# An antibody Fv against an arginine-rich loop and helix

The starting design is an antibody Fv that sits across a loop and a helix of the UPF0102 protein SynPROS91_01528, from Synechococcales. Every structure and binding outcome here is predicted by computer, not measured.

Target: MVESTSSCRVLLPHSQVRGAQAERYVKEILLRHGWRLLEHNWSCRYGEIDLLLTKQSFPNRRLLVVEVKARRRSGLDGWGLAAFHPAKRRRLARTVRCWQAANPWSEDSYFEVVLALVALPVQRHCVRWFRIDELDRVSR

Starting design: VH: EVQLVESGGGLVQPGGSLRLSCAASGFTFSDYNMNWVRQAPGKGLEWVSWINSDSSRIYYADSVKGRFTISRDNAKNSLSLQMNSLRDEDTAVYYCARDIDIDAPYYMDVWGQGTTVTVSS VL: DIQMTQSPSSVSASVGDRVTITCRASQGIYEDLAWYQQKPGKAPKFLIYAISNLASGVPSRFSGSGSGTDFTLTISSLQPEDFATYYCLQLLSDKLTFGGGTKVEIK

Computed backbone of the complex, before any changes:
Amino acid sequence: MVESTSSCRVLLPHSQVRGAQAERYVKEILLRHGWRLLEHNWSCRYGEIDLLLTKQSFPNRRLLVVEVKARRRSGLDGWGLAAFHPAKRRRLARTVRCWQAANPWSEDSYFEVVLALVALPVQRHCVRWFRIDELDRVSR
Amino acid sequence: EVQLVESGGGLVQPGGSLRLSCAASGFTFSDYNMNWVRQAPGKGLEWVSWINSDSSRIYYADSVKGRFTISRDNAKNSLSLQMNSLRDEDTAVYYCARDIDIDAPYYMDVWGQGTTVTVSS
Amino acid sequence: DIQMTQSPSSVSASVGDRVTITCRASQGIYEDLAWYQQKPGKAPKFLIYAISNLASGVPSRFSGSGSGTDFTLTISSLQPEDFATYYCLQLLSDKLTFGGGTKVEIK
Repeated sequence: MVESTSSCRVLLPHSQVRGAQAERYVKEILLRHGWRLLEHNWSCRYGEIDLLLTKQSFPNRRLLVVEVKARRRSGLDGWGLAAFHPAKRRRLARTVRCWQAANPWSEDSYFEVVLALVALPVQRHCVRWFRIDELDRVSR
Repeated sequence: EVQLVESGGGLVQPGGSLRLSCAASGFTFSDYNMNWVRQAPGKGLEWVSWINSDSSRIYYADSVKGRFTISRDNAKNSLSLQMNSLRDEDTAVYYCARDIDIDAPYYMDVWGQGTTVTVSS
Repeated sequence: DIQMTQSPSSVSASVGDRVTITCRASQGIYEDLAWYQQKPGKAPKFLIYAISNLASGVPSRFSGSGSGTDFTLTISSLQPEDFATYYCLQLLSDKLTFGGGTKVEIK
């Protein structure tokens, strides 16, 4: 399994390979925890969503929007929210609204937006999770 | 002065093809996203297609998807619309319009004067 | 797709009248609504963005309001140059949609 995504390195720049590896690793963690993938690299006029996943929950379906950022372990960045500037947060909020418009069945769902900061190389416990609570205020 | 000038309209038979052009001047064309909008005779406005500044993202109205291709040449400050498999309902005045970024979403602030496409047998 | 329904399709009014045009979206579109003005034989002109903000050079007799699915364009005192067709536009989705237009005619 590790070889299949790593073998794409011959065809991609090193930074793209690292980014793809990080996204795949985060996706696999979430799948193992009962999430189901709805979108991978979904885009609209306003931006992109790295991962969008769903999980049945009471009282409402949960929808999780994940922004993935890869970092080298020696330069591990704990600045999740600070590195996620207000303008970028507003554009992500716009992008999520665009997805919701294309998926009206999702209206009754509980949406959650997180930043997954991945320290490379991928190892156990290499992901830090930050909730992005500001999106509702910015998107208004 | 910011200007957009469309050209390439004309009379064409159903099933035919036509290529529209939009020449931009008075602004840095490569910084702006662009649209095509059309208006059938006596009818309202219909958005046709959108392309971002570096052509990495492109969207079409369902009515034209698969038949029309939007493109741009930033070195020549030109926007193009290749229209294939034309139908009677494609008869319209075609406008190009640029986006302006005001707190996203993007609004079409400057429009060309339009070029007329007539599709008839 | 998001449908935009404008009403009325036309209105006859005199100079000085207050004119109100409505636009209804088939689903919530937040603040992603613009208004455009078009005179015969001319390209549309950018009028209002984000429901209520006037574009550059637009006279203050124009105003926009609304929220969610219901939006209104108001001309407080109609002038001769305001006889035109007005369109709303939703910009929430990738597939932009205009309302059907409202023609404001001289009575």

Residues are numbered sequentially along each chain, not by an antibody scheme. In the target's loop, R45 lies against heavy-chain W50 and Y59 and light-chain D94 and L96, while target Y46 meets heavy-chain P105 and Y106. On the helix, target R91 and R94 form salt bridges with heavy-chain D101 and light-chain D32, respectively.

## The light chain across helix and loop

Round 1. Does the light-chain Y30F and L91V variant retain less affinity than the starting design?

Prediction: No, it holds more, and both mutations carry forward. Without its hydroxyl, light-chain position 30 loses a hydrogen bond to target Q100 but still rests on target R97. The smaller light-chain V91 keeps the backbone hydrogen bonds to target R45 and Y46. Elsewhere, heavy-chain R57 gains a salt bridge to target E48, and heavy-chain Y106 a backbone hydrogen bond to target Y46. Neither mutation can be credited alone.

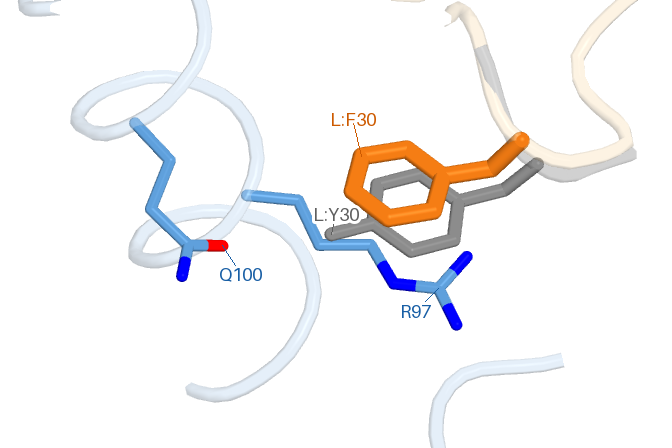
Light-chain Y30F beside target R97 and Q100, with the old side chain gray, the new one orange and target residues blue. These views use one predicted model apiece and draw its polar contacts as dashes; the text follows the consensus of the predictions, so the two can differ.

## The heavy chain along the target loop

Round 2. Where does heavy-chain R57N with Y106R stand relative to the best design so far?

Prediction: Far behind. Heavy-chain R57 pairs with target E48 and bonds to the backbone of target C44, while heavy-chain Y106 lies against target Y46. The variant cannot be placed reliably, so explanations are inferences: asparagine lacks arginine's reach and charge, and the new arginine may be repelled by the target's own.

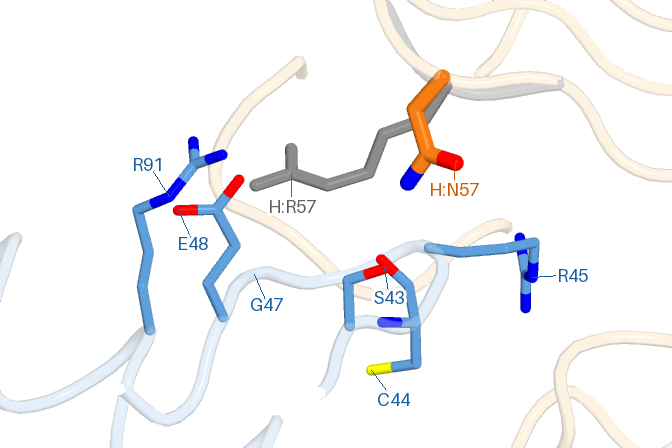
Heavy-chain R57N, laid onto the earlier design's pose, near target C44, G47, E48 and R91.

Round 3. If we make heavy-chain R57T and Y106H, do we lose affinity?

Prediction: Yes, it falls steeply, and no dependable arrangement emerges. Threonine cannot form the salt bridge to target E48, and histidine's smaller, more polar ring may cover target Y46 less well.

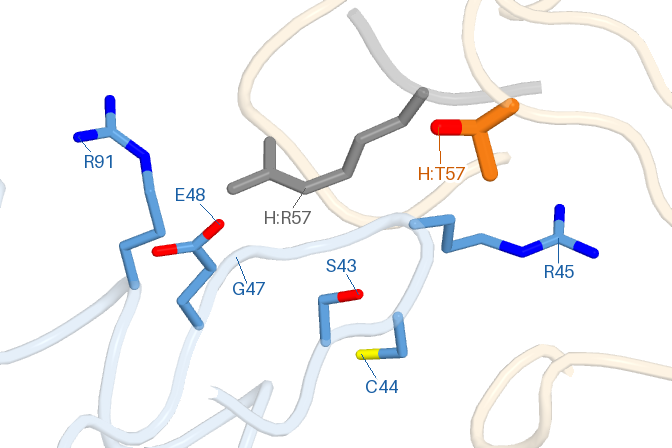
Heavy-chain R57T near target C44, G47, E48 and R91.

## CDR-H3, CDR-L1 and their neighbours

Round 4. Would heavy-chain A104Q with light-chain F30E be worth keeping?

Prediction: No, binding declines sharply. Heavy-chain A104 fits against target Y46 and R94, and light-chain F30 against target R97. The new contacts are uncertain, but glutamine may crowd the alanine's space, and glutamate's complementary charge may not make up for a lost ring.

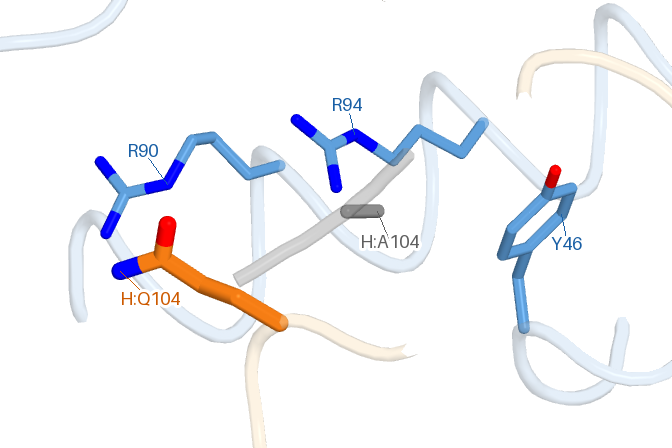
Heavy-chain A104Q among target Y46, R90 and R94.

Round 5. Does heavy-chain D99W with light-chain Q27F retain less affinity than the best design so far?

Prediction: Yes, far less, with no trustworthy placement. Heavy-chain D99 only grazes target R45, while light-chain Q27 hydrogen-bonds to the backbone of target A101. Phenylalanine's side chain cannot make that bond, and tryptophan trades charge for bulk. Either could be responsible.

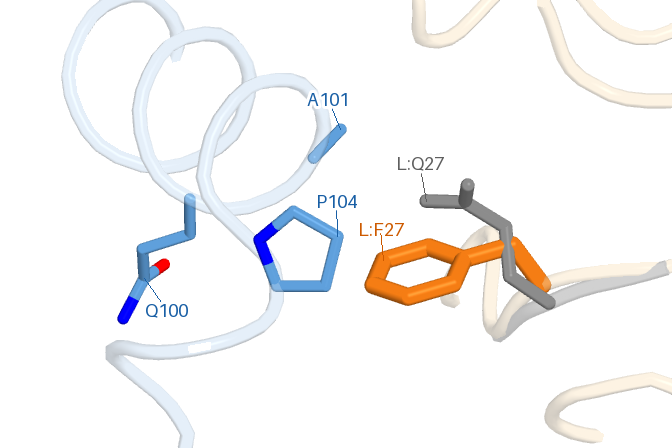
Light-chain Q27F, overlaid on the earlier design's pose, beside target Q100, A101 and P104.

Round 6. Where does heavy-chain W50Y with Y106V stand against the best design so far?

Prediction: A long way behind. Both mutations shrink side chains that lie on the target loop, W50Y at target R45 and Y106V at target Y46. Lost packing is a plausible cause, though the variant's position is too uncertain to show it.

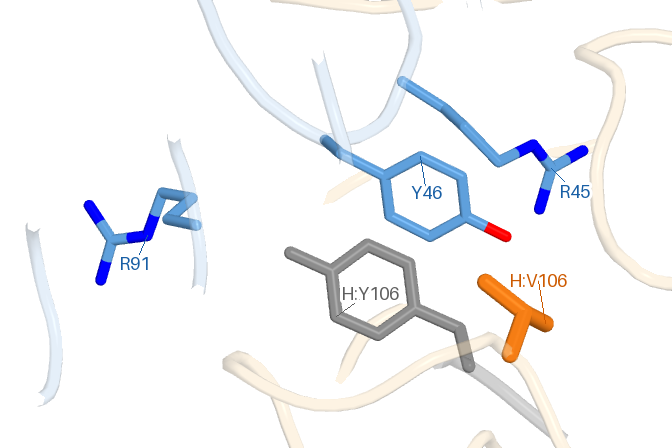
Heavy-chain Y106V near target R45, Y46 and R91.

Round 7. If we make light-chain E31W and V91Q, do we lose affinity?

Prediction: Yes, a great deal, and the complex is left unresolved. Tryptophan cannot keep light-chain E31's salt bridge to target R97. Glutamine could in principle preserve the backbone bonds to target R45 and Y46, but may fit poorly where leucine and valine are accepted.

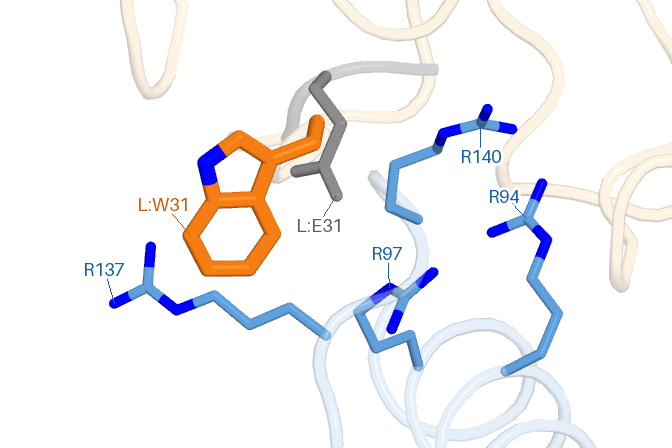
Light-chain E31W with target R94, R97, R137 and R140.

Round 8. Would heavy-chain D99N alone be worth adopting?

Prediction: No, binding drops severely, leaving no convincing model of the complex. The aspartate's faint contact with target R45 does not explain so large a loss. Since asparagine is nearly the same size, and the tryptophan variant also fares badly, the negative charge probably matters, perhaps by attracting that arginine or shaping CDR-H3.

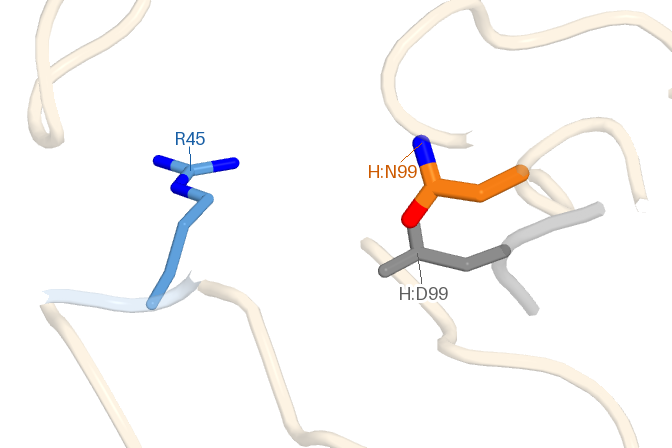
Heavy-chain D99N beside target R45.

## The heavy chain around target R45 and Y46

Round 9. Does the heavy-chain W50Y and P105I variant retain less affinity than the best design so far?

Prediction: No, it holds more, and both mutations stay. Heavy-chain Y50 still lies against target R45, while heavy-chain I105 keeps proline's contact with target R94 but not Y46. Heavy-chain A104 also leaves target Y46. In exchange, target R91 gains a salt bridge from heavy-chain D101 and packing from heavy-chain Y106, and target R94 pairs with light-chain E31.

Replacing rigid proline may let CDR-H3 settle against the helix, though neither mutation is isolated. The result also points to Y106V as the likelier problem in round 6.

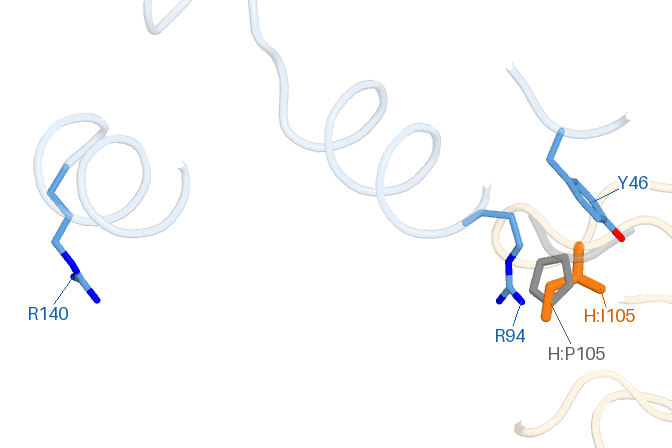
Heavy-chain P105I with target Y46, R94 and R140.

Round 10. Where does heavy-chain Y50D with Y106Q stand relative to the best design so far?

Prediction: Far behind, with no clear binding position. The pair removes the ring against target R45 and the ring against target Y46 and R91. A negative charge near an arginine apparently cannot offset losing both.

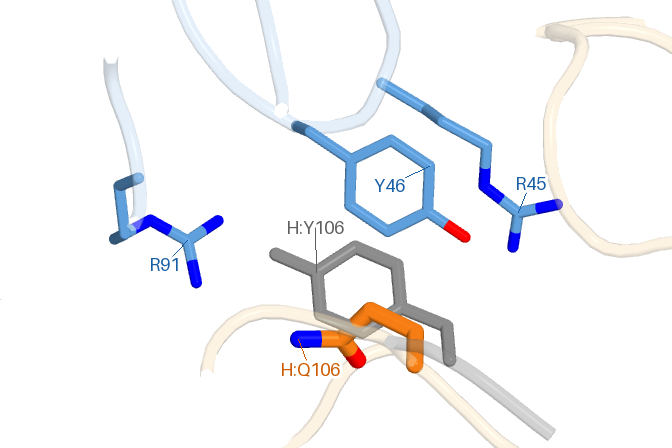
Heavy-chain Y106Q beside target R45, Y46 and R91.

## The light-chain loops and adjoining CDR-H3

Round 11. If we make light-chain F30Y, do we lose affinity?

Prediction: No, it stays about the same, so phenylalanine remains. Tyrosine keeps the contact with target R97 and restores the hydrogen bond to target Q100, while light-chain E31 loses its salt bridge to target R94. These changes may cancel.

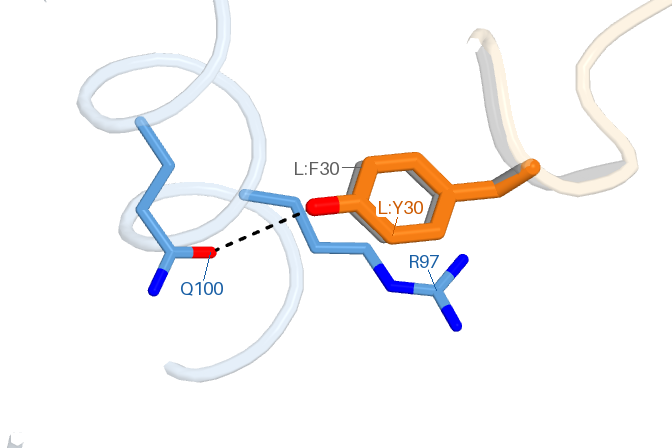
Light-chain F30Y beside target R97 and Q100.

Round 12. Would light-chain F30Y with L96Q be worth keeping?

Prediction: Not especially; binding barely changes, and neither is adopted. The bond to target Q100 returns, and heavy-chain Y59 gains one to the backbone of target C44. Glutamine lies against target R45 as leucine does, suggesting some tolerance for polarity there.

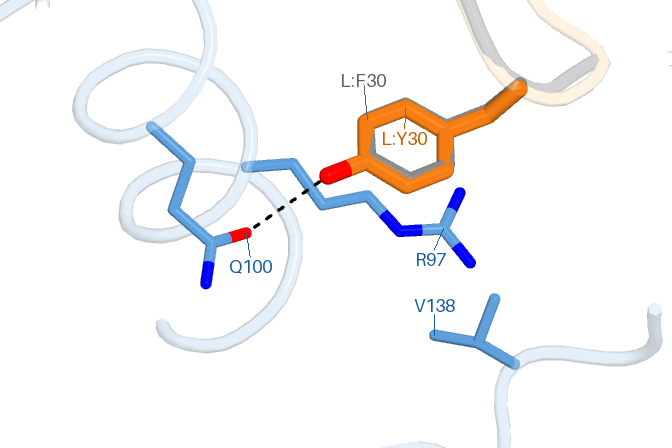
Light-chain F30Y with target R97, Q100 and V138.

Round 13. Does heavy-chain I105Q with light-chain D94E retain less affinity than the best design so far?

Prediction: Yes, it retains less. Light-chain D94 fits against target C44 and R45 and bonds to the latter's backbone, whereas the longer glutamate only brushes the loop. Heavy-chain Q105 trades packing against target R94 for packing and a hydrogen bond with target Y46. Heavy-chain D103 gains a backbone bond to target R94, but heavy-chain Y106 loses its own to target Y46. A looser hold on the loop may explain the decline.

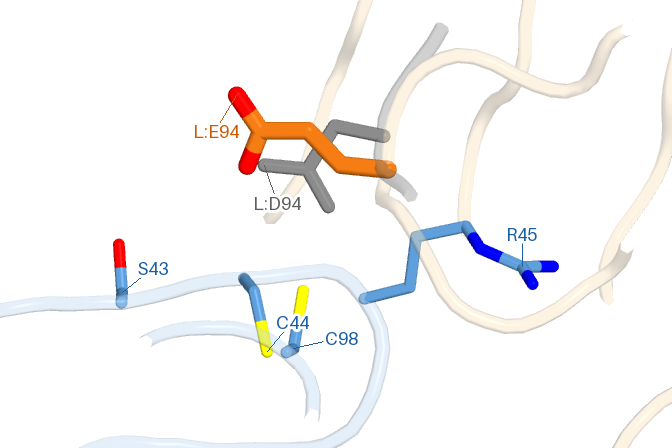
Light-chain D94E near target S43, C44, R45 and C98.

Round 14. Where does light-chain D32F stand relative to the best design so far?

Prediction: Ahead, and the mutation is kept. A salt bridge to target R94 gives way to a ring nestled against target Y46, R94 and R97. Heavy-chain D103 picks up a salt bridge and backbone bond to target R94, and heavy-chain Y59 bonds to the backbone of target R45.

Light-chain E31 loses its bridge to target R97, and target R45 loses a backbone bond from light-chain V91 and packing from light-chain D94. Broader packing probably outweighs these losses because other acidic residues still balance target R94.

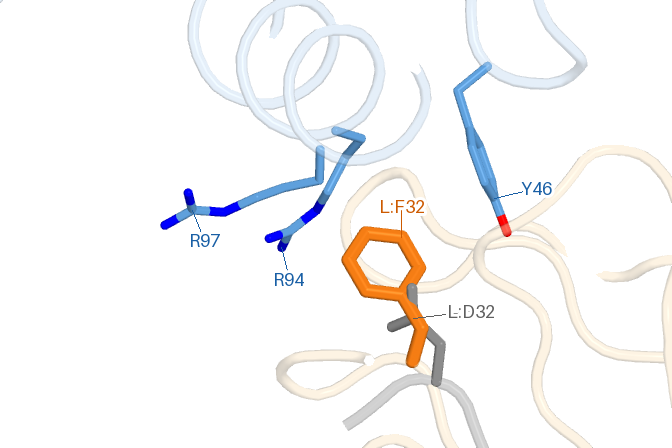
Light-chain D32F among target Y46, R94 and R97.

## The whole interface

The best design overall carries heavy-chain W50Y and P105I with light-chain Y30F, D32F and L91V, and is predicted to bind far better than the start.

Final design: VH: EVQLVESGGGLVQPGGSLRLSCAASGFTFSDYNMNWVRQAPGKGLEWVSYINSDSSRIYYADSVKGRFTISRDNAKNSLSLQMNSLRDEDTAVYYCARDIDIDAIYYMDVWGQGTTVTVSS VL: DIQMTQSPSSVSASVGDRVTITCRASQGIFEFLAWYQQKPGKAPKFLIYAISNLASGVPSRFSGSGSGTDFTLTISSLQPEDFATYYCLQVLSDKLTFGGGTKVEIK

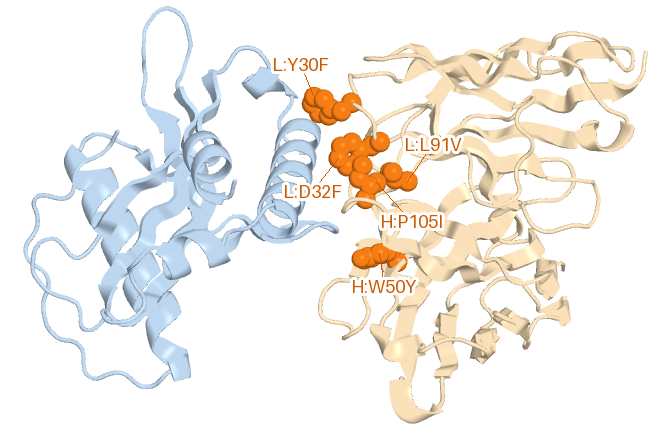
The final complex, with the target pale blue, the binder pale orange and side chains that differ from the start as orange spheres.

For this target, the predictions favor aromatic and nonpolar surfaces against its Y46 and surrounding arginines: tyrosine at heavy-chain 50 and 106, isoleucine at heavy-chain 105, phenylalanine at light-chain 32, and either ring at light-chain 30. Among the mutations kept, only light-chain D32F shows a gain in isolation.

They also favor acidic residues around that packing, with heavy-chain D101 and D103 and light-chain E31 facing the helix, and heavy-chain D99 near target R45. The favored designs hold the target loop through a long, positive heavy-chain R57, a short light-chain D94 and the CDR-L3 backbone.

The predictions argue against neutralizing heavy-chain D99. Every variant replacing heavy-chain R57 or Y106 also fares far worse, though always with a second mutation present. Nor do they support swapping a ring for an acid simply because a target arginine is nearby.